# Substitutions in an antibody Fv modelled against a RelE/ParE family toxin

## The starting design

The starting design is an antibody Fv modelled on an arginine-rich helix and neighbouring strands of a type II toxin-antitoxin RelE/ParE family toxin from an unclassified Brevundimonas.

Target sequence: MAKLRVSRAARADMRGLFRQSVEMFGLRQADAYVASLQDTLDLIATYPKSNRERDDTAPPVRVHPHRAHVIVYALNDQGVLVLRI

Starting Fv: VH: EVKLVESGGGLVQPGGSLRLSCATSGFDIGDYDMAWVRQPPGKALEWLAFIYVFGKIVTTDYSASVKGRFTISRDNSQSILYLQMNTLRAEDSATYYCARGDTVDSDDVYWGQGTLVTVSA VL: QVLMTQTPLSLPVSLGDQASISCRSSQSLLDYDGNTYLEWYLQKPGQSPKLLIYKVSSRASGVPDRFSGSGSGTDFTLKISRVEAEDLGVYYCFQDTHYPLTFGGGTKLEIK

Co-folded model of the target and the binder:
Amino acid sequence: MAKLRVSRAARADMRGLFRQSVEMFGLRQADAYVASLQDTLDLIATYPKSNRERDDTAPPVRVHPHRAHVIVYALNDQGVLVLRI
Amino acid sequence: EVKLVESGGGLVQPGGSLRLSCATSGFDIGDYDMAWVRQPPGKALEWLAFIYVFGKIVTTDYSASVKGRFTISRDNSQSILYLQMNTLRAEDSATYYCARGDTVDSDDVYWGQGTLVTVSA
Amino acid sequence: QVLMTQTPLSLPVSLGDQASISCRSSQSLLDYDGNTYLEWYLQKPGQSPKLLIYKVSSRASGVPDRFSGSGSGTDFTLKISRVEAEDLGVYYCFQDTHYPLTFGGGTKLEIK
């Protein structure tokens, strides 16, 4: 399992999504969303190369769908860096 | 009001261990990045360790100077941040601060007043 | 790890002077969200550090407008337009773009 780190921007995205989910759907649904997001991040850390690297962005990134959002990450020799959600 | 209070510093011999605590109040420790920073007497600040937690997702990182010897952790139910320091050396002598890191929308960086650690034979 | 180099190490000034402190990073601090996470702190004697500037140029709450930050990429500057006695102390730059997080070595602002 590759080391997974979360960028400053992605930490903000994750906390913002949780806050938005609580406001829209309540705490129970927000917790469920967080749990599913955690499972998806674990999957990315286990199989980081399963998503192809894209050339249409600078710098190149990989994307993985999650519910209504997309997880944008980079893979380097230090592991997975989640860039945005 | 946001408050961070470090404790657990003191005199320790080289090779010894010490656990620092940072008691927090006025915020949910689970909503923020938390860090330890040290400052040897008369010297520059040195960032030591970082912890970010989101549900079961935990990201930690350490400066090269302490990696493998120090461990950052937290207890959200008690609102306490910890630094476990093992294999202490004379160069670890410093004032140790805990800090609440900023968030996306925030210039709200808060520091404790520090706790002194002296590593001496 | 990103090296943060501050110059000068010591900056003697007269009150009322303009002061300028430089911080250079070994890597670009531009993040993937378009922000540059470069901060400036002031530590007065016997006190904990306090945030002055975040994201290069944004002043923290309660910080006087005589403090200004600028720069991009790897080169950053903190300016104080008219130094007051309360501004004396050690200034640190800090980056939060790359792991591990790192401080500069500090610049001591002191009276001539």
């Amino acid at each position: 399992m590759a080391k997974l780190r979360v960028s400053r921007a992605a930490r903000a995205d994750m906390r913002g999504l949780f806050r938005q989910s609580v406001e829209m759907f309540g705490l129970r649904q927000a917790d469920a969303y967080v749990a599913s997001l955690q499972d998806t991040l674990d999957l990315i850390a286990t199989y980081p190369k399963s998503n192809r690297e894209r050339d249409d962005t600078a710098p190149p990134v990989r994307v993985h769908p999650h519910r209504a959002h997309v997880i944008v990450y980079a893979l380097n020799d230090q592991g997975v860096l989640v860039l945005r959600i | 009001e946001v408050k961070l209070v470090e404790s657990g510093g003191g005199l320790v011999q080289p090779g010894g261990s010490l656990r620092l605590s940072c008691a927090t109040s006025g915020f949910d420790i689970g909503d923020y990045d938390m860090a330890w920073v040290r400052q040897p007497p008369g010297k520059a600040l040195e960032w030591l360790a970082f912890i970010y937690v989101f549900g079961k997702i935990v990201t930690t990182d350490y400066s090269a100077s302490v990696k493998g010897r120090f461990t950052i952790s937290r207890d959200n139910s008690q609102s306490i941040l910890y630094l476990q320091m093992n294999t202490l050396r004379a160069e670890d002598s410093a004032t140790y601060y805990c800090a609440r890191g900023d968030t996306v929308d925030s210039d709200d960086v808060y520091w404790g007043q520090g706790t002194l650690v002296t590593v001496s034979a | 790890q990103v090296l943060m180099t501050q110059t000068p190490l010591s900056l003697p000034v007269s009150l009322g002077d303009q002061a300028s402190i430089s911080c250079r990073s070994s890597q670009s601090l531009l993040d993937y969200d378009g922000n540059t996470y470069l901060e400036w702190y002031l530590q007065k004697p016997g006190q904990s550090p306090k945030l002055l500037i975040y994201k290069v140029s944004s002043r923290a709450s309660g910080v006087p407008d005589r403090f200004s930050g600028s720069g991009s990429g790897t080169d950053f500057t903190l300016k104080i337009s008219r130094v007051e006695a309360e501004d004396l102390g050690v200034y640190y730059c800090f980056q939060d773009t790359h792991y591990p997080l790192t401080f500069g070595g500090g610049t001591k602002l002191e009276i001539k």

Heavy- and light-chain residues carry the prefixes H: and L:, target residues have none, and numbering is sequential along each chain. All structures and effects on binding come from computation, not experiment.

H:D33, H:D102 and L:D96 form salt bridges to the helix arginines R8, R11 and R15. In CDR-H2, H:F50 and H:Y52 lie against R11, while H:F54 and H:I57 cover a largely nonpolar patch including M14, F18, V34 and L41. The light chain reaches the strands, with L:Y99 at R5 and V6 and CDR-L1 at L83 and R84. Each mutant is compared with its parent, the best design so far.

## H:F50L + L:Y99V

The H:F50L + L:Y99V mutant is predicted to bind more weakly than the parent. H:L50 only grazes R11, where the phenyl ring packed. In CDR-L3, L:V99 gives up the tyrosine's hydrogen bonds to R11 and the V6 backbone, making a backbone bond to R5 instead. Both substitutions withdraw support from R11, so either could be responsible.

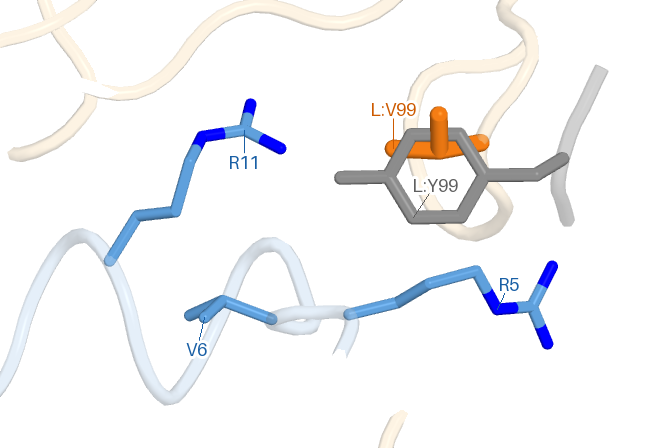
L:Y99V near R5, V6 and R11, with the old side chain gray, the new one orange and target residues blue. Dashes in these pictures mark polar contacts in a single prediction; some don't hold up in repeat predictions, and the text doesn't count them.

## H:F54D + H:K56N + H:V104R + L:Y37E

For H:F54D + H:K56N + H:V104R + L:Y37E, the prediction is a large loss of affinity. No reliable pose emerges, leaving only the parent's contacts as a guide. An acid replaces the ring on M14, F18 and V34, and an arginine replaces the valine on A12, amid positive charges. Both seem unfavorable, though the residues packing on Q38 and R8 change too.

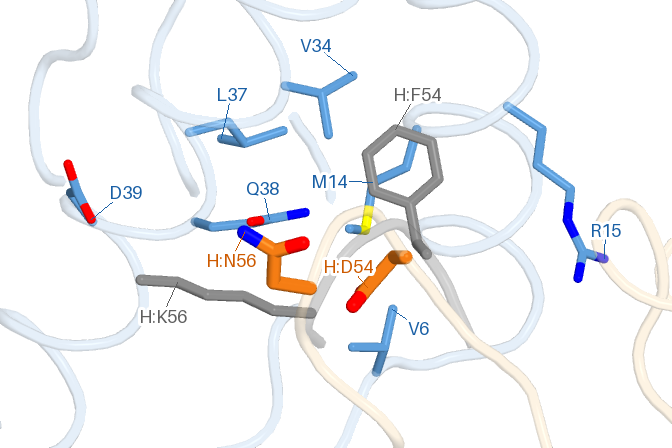
H:F54D and H:K56N overlaid on the parent's pose, near M14, R15, V34 and Q38.

## H:G30A + L:Y32R

Should H:G30A + L:Y32R be made, recognition of the target is expected to deteriorate. The mutant cannot be placed with confidence. H:G30, in CDR-H1, has no stable contact in the parent, whereas L:Y32 rests on P59 and L83. A charge on that nonpolar surface is a plausible, unproven cause.

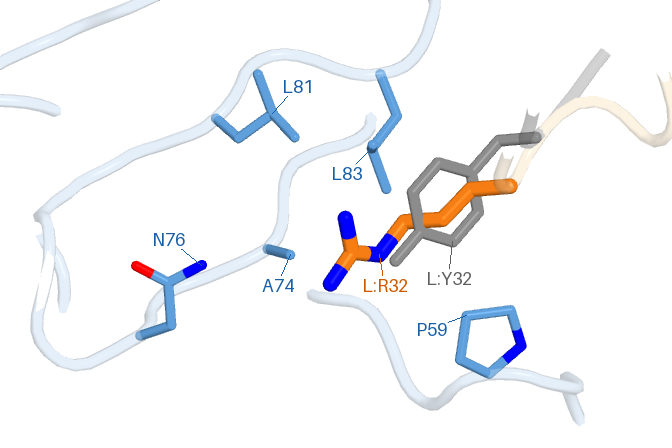
L:Y32R overlaid on the parent's pose, near P59, L81 and L83.

## L:D33A

L:D33A looks like an improvement in predicted binding. The CDR-L1 aspartate packed against A9 and R84 without forming a salt bridge. Alanine keeps the R84 contact, while L:Y32 trades P59 for V72, L:Y37 reaches A9 and H:T103 meets R11. Removing a carboxylate that lacks a good partner may spare the cost of stripping away its water. This mutant becomes the parent.

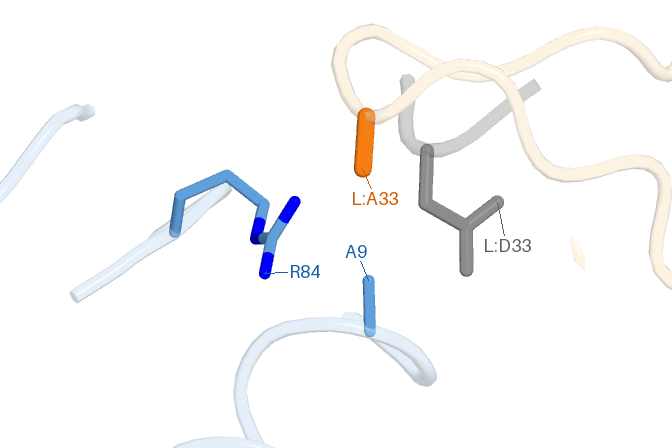
L:D33A beside A9 and R84.

## H:G55D

Compared with the parent, the binder carrying H:G55D shows a large loss of computed affinity. The CDR-H2 glycine lightly touched V34 and Q38, but the aspartate lies against the target's T57, suggesting a shifted pose. H:F54 leaves L37, and H:K56 loses its backbone hydrogen bond to Q38. The loop may need glycine's small size or backbone freedom.

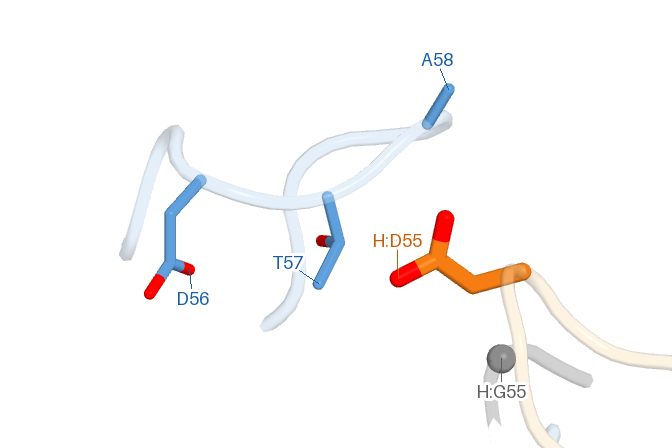
H:G55D near the target's D56, T57 and A58, with the parent overlaid on the new pose.

## H:Y32E + H:T103Y + H:V104Q + L:A33W

The H:Y32E + H:T103Y + H:V104Q + L:A33W mutant is predicted to bind far more weakly than the parent. In CDR-H3, H:Y103 abandons R11 and A12 for R15, and H:Q104 loses the valine's packing on A12 and R15. L:W33 reaches V72 and R84, but L:Y32 loses both. H:E32, like the tyrosine, only brushes R15. The bulkier side chains may be displacing useful contacts.

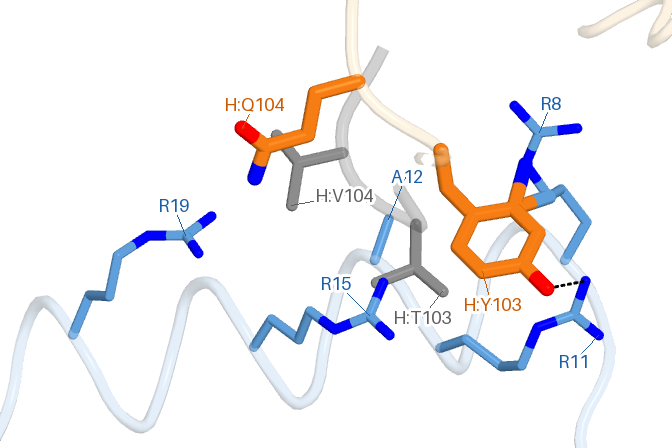
H:T103Y and H:V104Q near R8, R11, A12, R15 and R19.

## H:D102E

For H:D102E, the likely result is no real difference in predicted affinity. In this parent, the CDR-H3 aspartate bridges to R15 and makes a backbone hydrogen bond to R8, whereas glutamate bridges to R8. With several arginines nearby, either acid apparently finds a partner. The parent is retained.

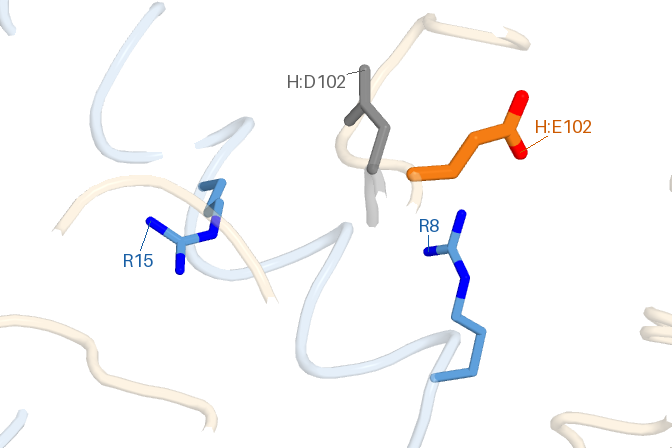
H:D102E with R8 and R15.

## H:D33S

Should H:D33S be made, modelled recognition will deteriorate sharply. The CDR-H1 aspartate packs on R11 and forms a salt bridge with it, and the serine mutant has no dependable pose. Because this is the only substitution, it argues strongly for a negative charge facing R11.

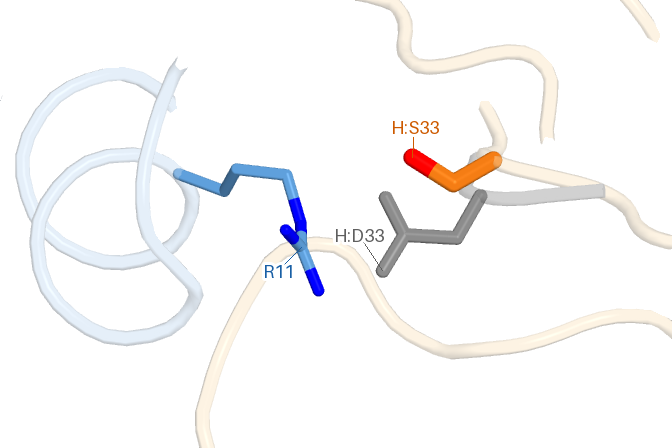
H:D33S overlaid on the parent's pose, beside R11.

## H:F50L + H:I57V + H:V104Y + L:D96E

H:F50L + H:I57V + H:V104Y + L:D96E looks like a step backward in predicted binding. H:L50 again scarcely reaches R11, and L:E96 keeps the salt bridge to R8 but not to R11. H:V57 loses L41, H:Y104 loses A12, and H:F54 moves from V34 and L37 toward V6 and R11. Individually conservative changes may together loosen the fit.

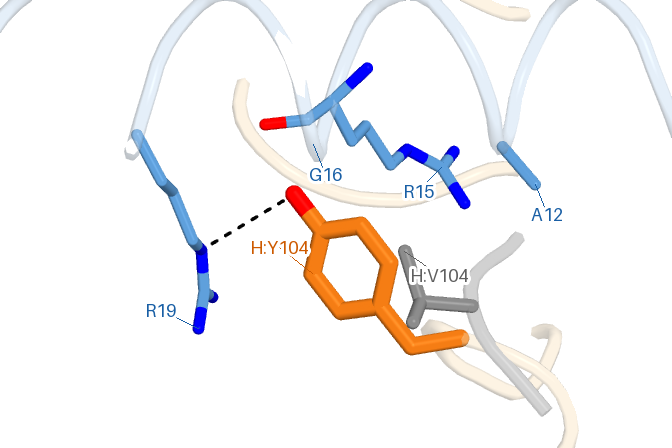
H:V104Y near A12, R15, G16 and R19.

## H:Y52E + H:F54M + H:D102E + H:T103I

Relative to the parent, H:Y52E + H:F54M + H:D102E + H:T103I shows a large drop in computed affinity. No trustworthy pose is found. Since H:D102E is neutral alone, suspicion falls on losing the rings at R11 and the M14 patch, or on enlarging the side chain against R11 and A12.

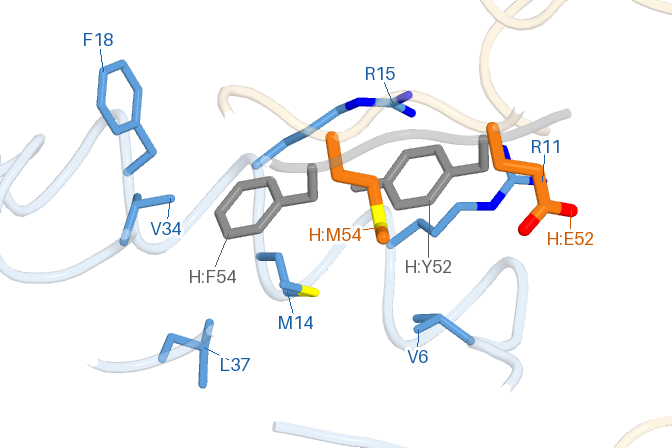
H:F54M and H:Y52E near R11, M14, R15, V34 and L37.

## H:I57T + L:A33F

The H:I57T + L:A33F mutant is expected to bind much more weakly than the parent. Its placement is uncertain. Threonine puts a hydroxyl where isoleucine packed on Q38 and L41, and phenylalanine adds bulk beside R84. Either may fit poorly.

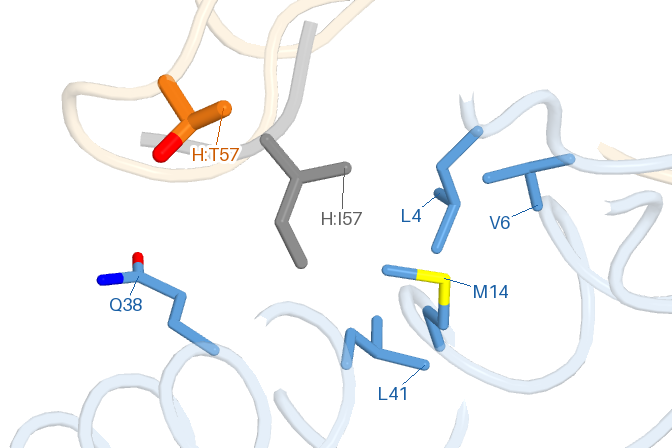
H:I57T overlaid on the parent's pose, near M14, Q38 and L41.

## L:Y32L

For L:Y32L, the prediction is a loss of affinity. The tyrosine spans the target's T57, V61, V72, L83 and R84, whereas leucine reaches only P59 and L83. Nonpolar character alone seems insufficient, and this surface probably favors a broad ring, consistent with the earlier arginine mutant.

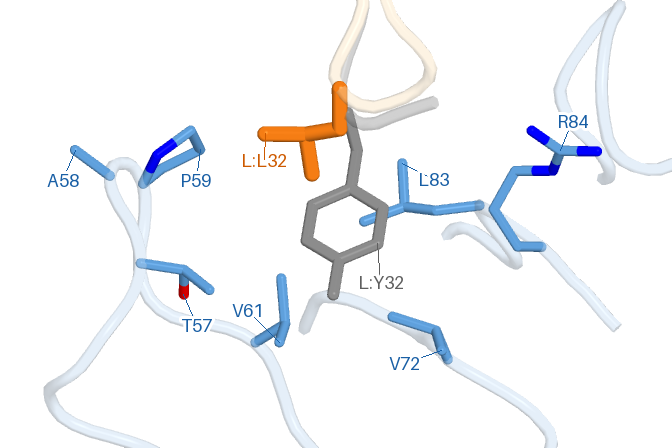
L:Y32L near P59, V61, V72, L83 and R84.

## H:Y52F + H:T103V + H:S106D + L:N35D

Should H:Y52F + H:T103V + H:S106D + L:N35D be made, predicted recognition will stay about the same. H:F52 extends from R11 to M14 and R15, H:V103 adds R8 and R15 contacts, and H:D106 bridges to R8. However, L:E39 loses its own R8 bridge, H:I57 leaves L41, and L:D35 has no stable partner. Gains and losses may cancel, and the parent stays.

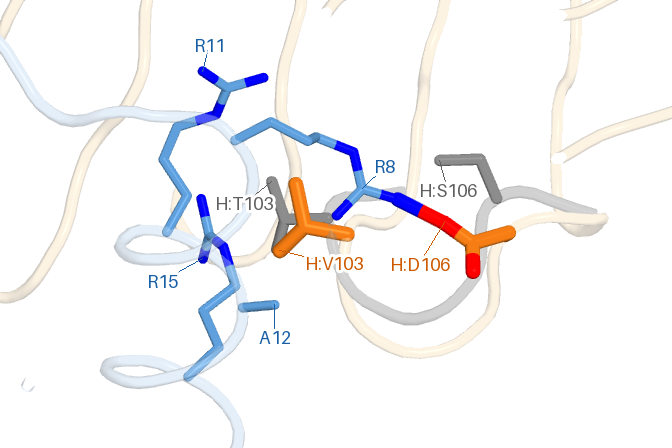
H:T103V and H:S106D near R8, R11, A12 and R15.

## H:F54H + L:A33G

H:F54H + L:A33G looks like a long step backward in predicted binding. The complex has no convincing pose. Histidine brings polarity to M14, V34 and L37, while glycine removes the methyl group beside R84 and may loosen CDR-L1. Their effects cannot be separated.

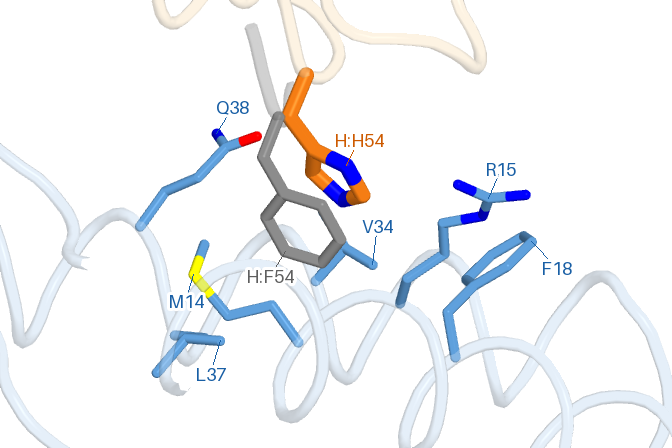
H:F54H overlaid on the parent's pose, near M14, F18, V34 and L37.

## H:Y52F + H:T103S

Compared with the parent, the binder carrying H:Y52F + H:T103S shows a gain in computed affinity. Without the hydroxyl, H:F52 packs on V6, M14 and R15 as well as R11. H:S103 keeps the threonine's packing and adds hydrogen bonds to the backbone of R11 and A12, while CDR-H1 gains backbone bonds to R15 and R19. The smaller side chains may let the helix sit closer. Neither is tested alone, and both pass into the new parent.

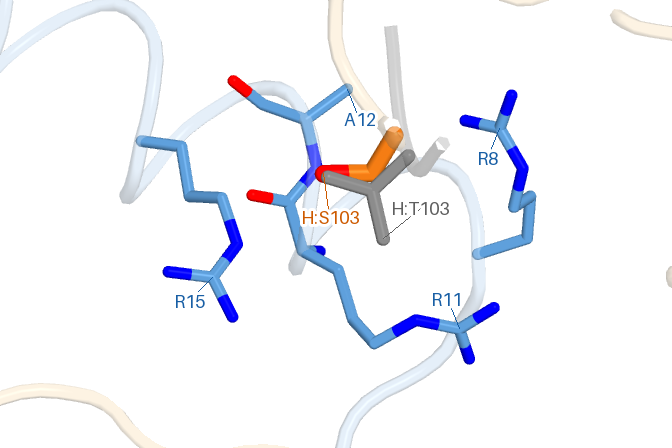
H:T103S near R8, R11, A12 and R15.

## L:Y99Q

The L:Y99Q mutant is expected to bind on par with the parent. Glutamine preserves the hydrogen bond to the V6 backbone but loses the packing on R5 and V6 and the bond to R11. The backbone bond, absent with valine, may be what matters most here. The parent keeps its tyrosine.

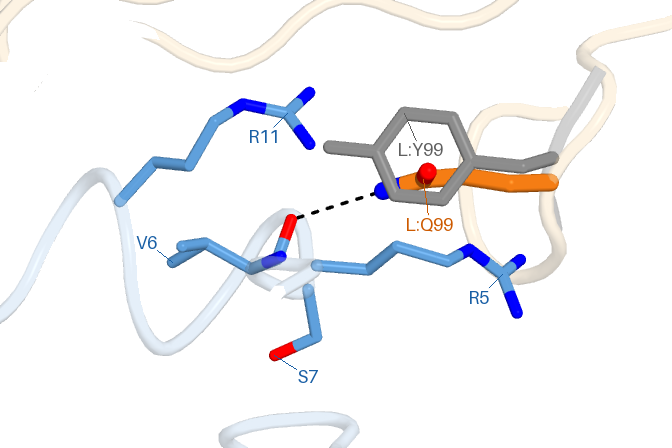
L:Y99Q near R5, V6, S7 and R11.

## H:G30N + H:F54V + H:V104L + H:S106D

For H:G30N + H:F54V + H:V104L + H:S106D, the prediction is a gain in affinity. H:V54 packs on M14, R15 and F18, and H:I57 gains M14 and V34, apparently filling in for the missing ring. H:L104 trades A12 for G16 while keeping R15 and R19. H:N30 and H:D106 lose their predecessors' hydrogen bonds to R15 and R8, so nonpolar repacking is the likelier explanation, though no substitution is isolated. All four are kept.

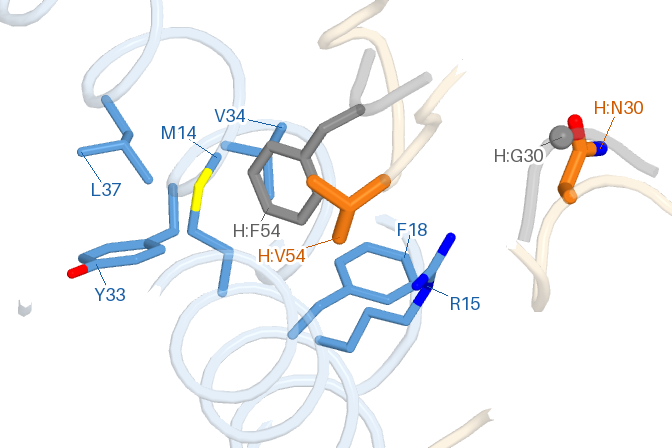
H:F54V and H:G30N near M14, R15, F18, V34 and L37.

## What the target asks of a binder

This last mutant is the best overall, with a confidently modelled interface and far better predicted binding than the start. It carries H:G30N + H:Y52F + H:F54V + H:T103S + H:V104L + H:S106D + L:D33A.

Final Fv: VH: EVKLVESGGGLVQPGGSLRLSCATSGFDINDYDMAWVRQPPGKALEWLAFIFVVGKIVTTDYSASVKGRFTISRDNSQSILYLQMNTLRAEDSATYYCARGDSLDDDDVYWGQGTLVTVSA VL: QVLMTQTPLSLPVSLGDQASISCRSSQSLLDYAGNTYLEWYLQKPGQSPKLLIYKVSSRASGVPDRFSGSGSGTDFTLKISRVEAEDLGVYYCFQDTHYPLTFGGGTKLEIK

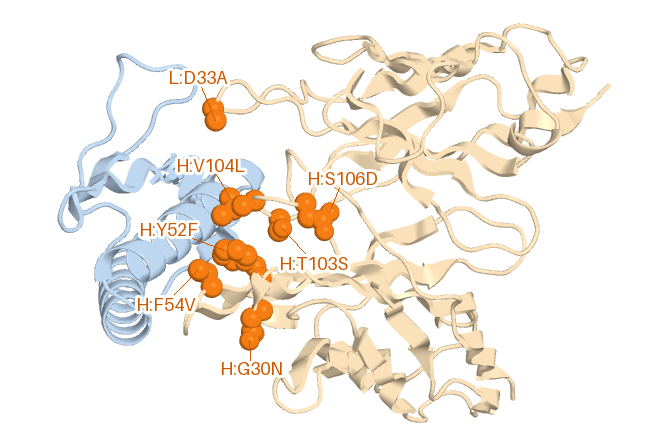
The final complex, with the target pale blue, the binder pale orange and side chains that differ from the start as orange spheres.

The predictions favor acids placed to pair with the target's arginines: H:D33 at R11 and R15, L:D96 at R8 and R11, and either acid at H:102. H:D33 has the clearest support, while L:E39, H:D105 and H:D61 complete the pattern at R8, R19 and R5. Extra acidity is not a general benefit, since alanine is preferred at L:33 and glycine at H:55.

Around these charges, the models favor rings at H:50 and H:52 against R11, and tyrosine at L:32 across V61, V72, L83 and R84. They also favor nonpolar side chains at H:54 and H:57 on the M14 patch, a small residue at H:103, an aliphatic one at H:104, and a hydrogen-bonding partner for the V6 backbone at L:99.

The clearest things to avoid are removing the charge at H:33, putting aspartate at H:55 and shrinking L:32 to leucine. Polar residues on the M14 patch and bulky ones at L:33 or H:103 also accompany predicted losses, although that evidence comes only from combined substitutions.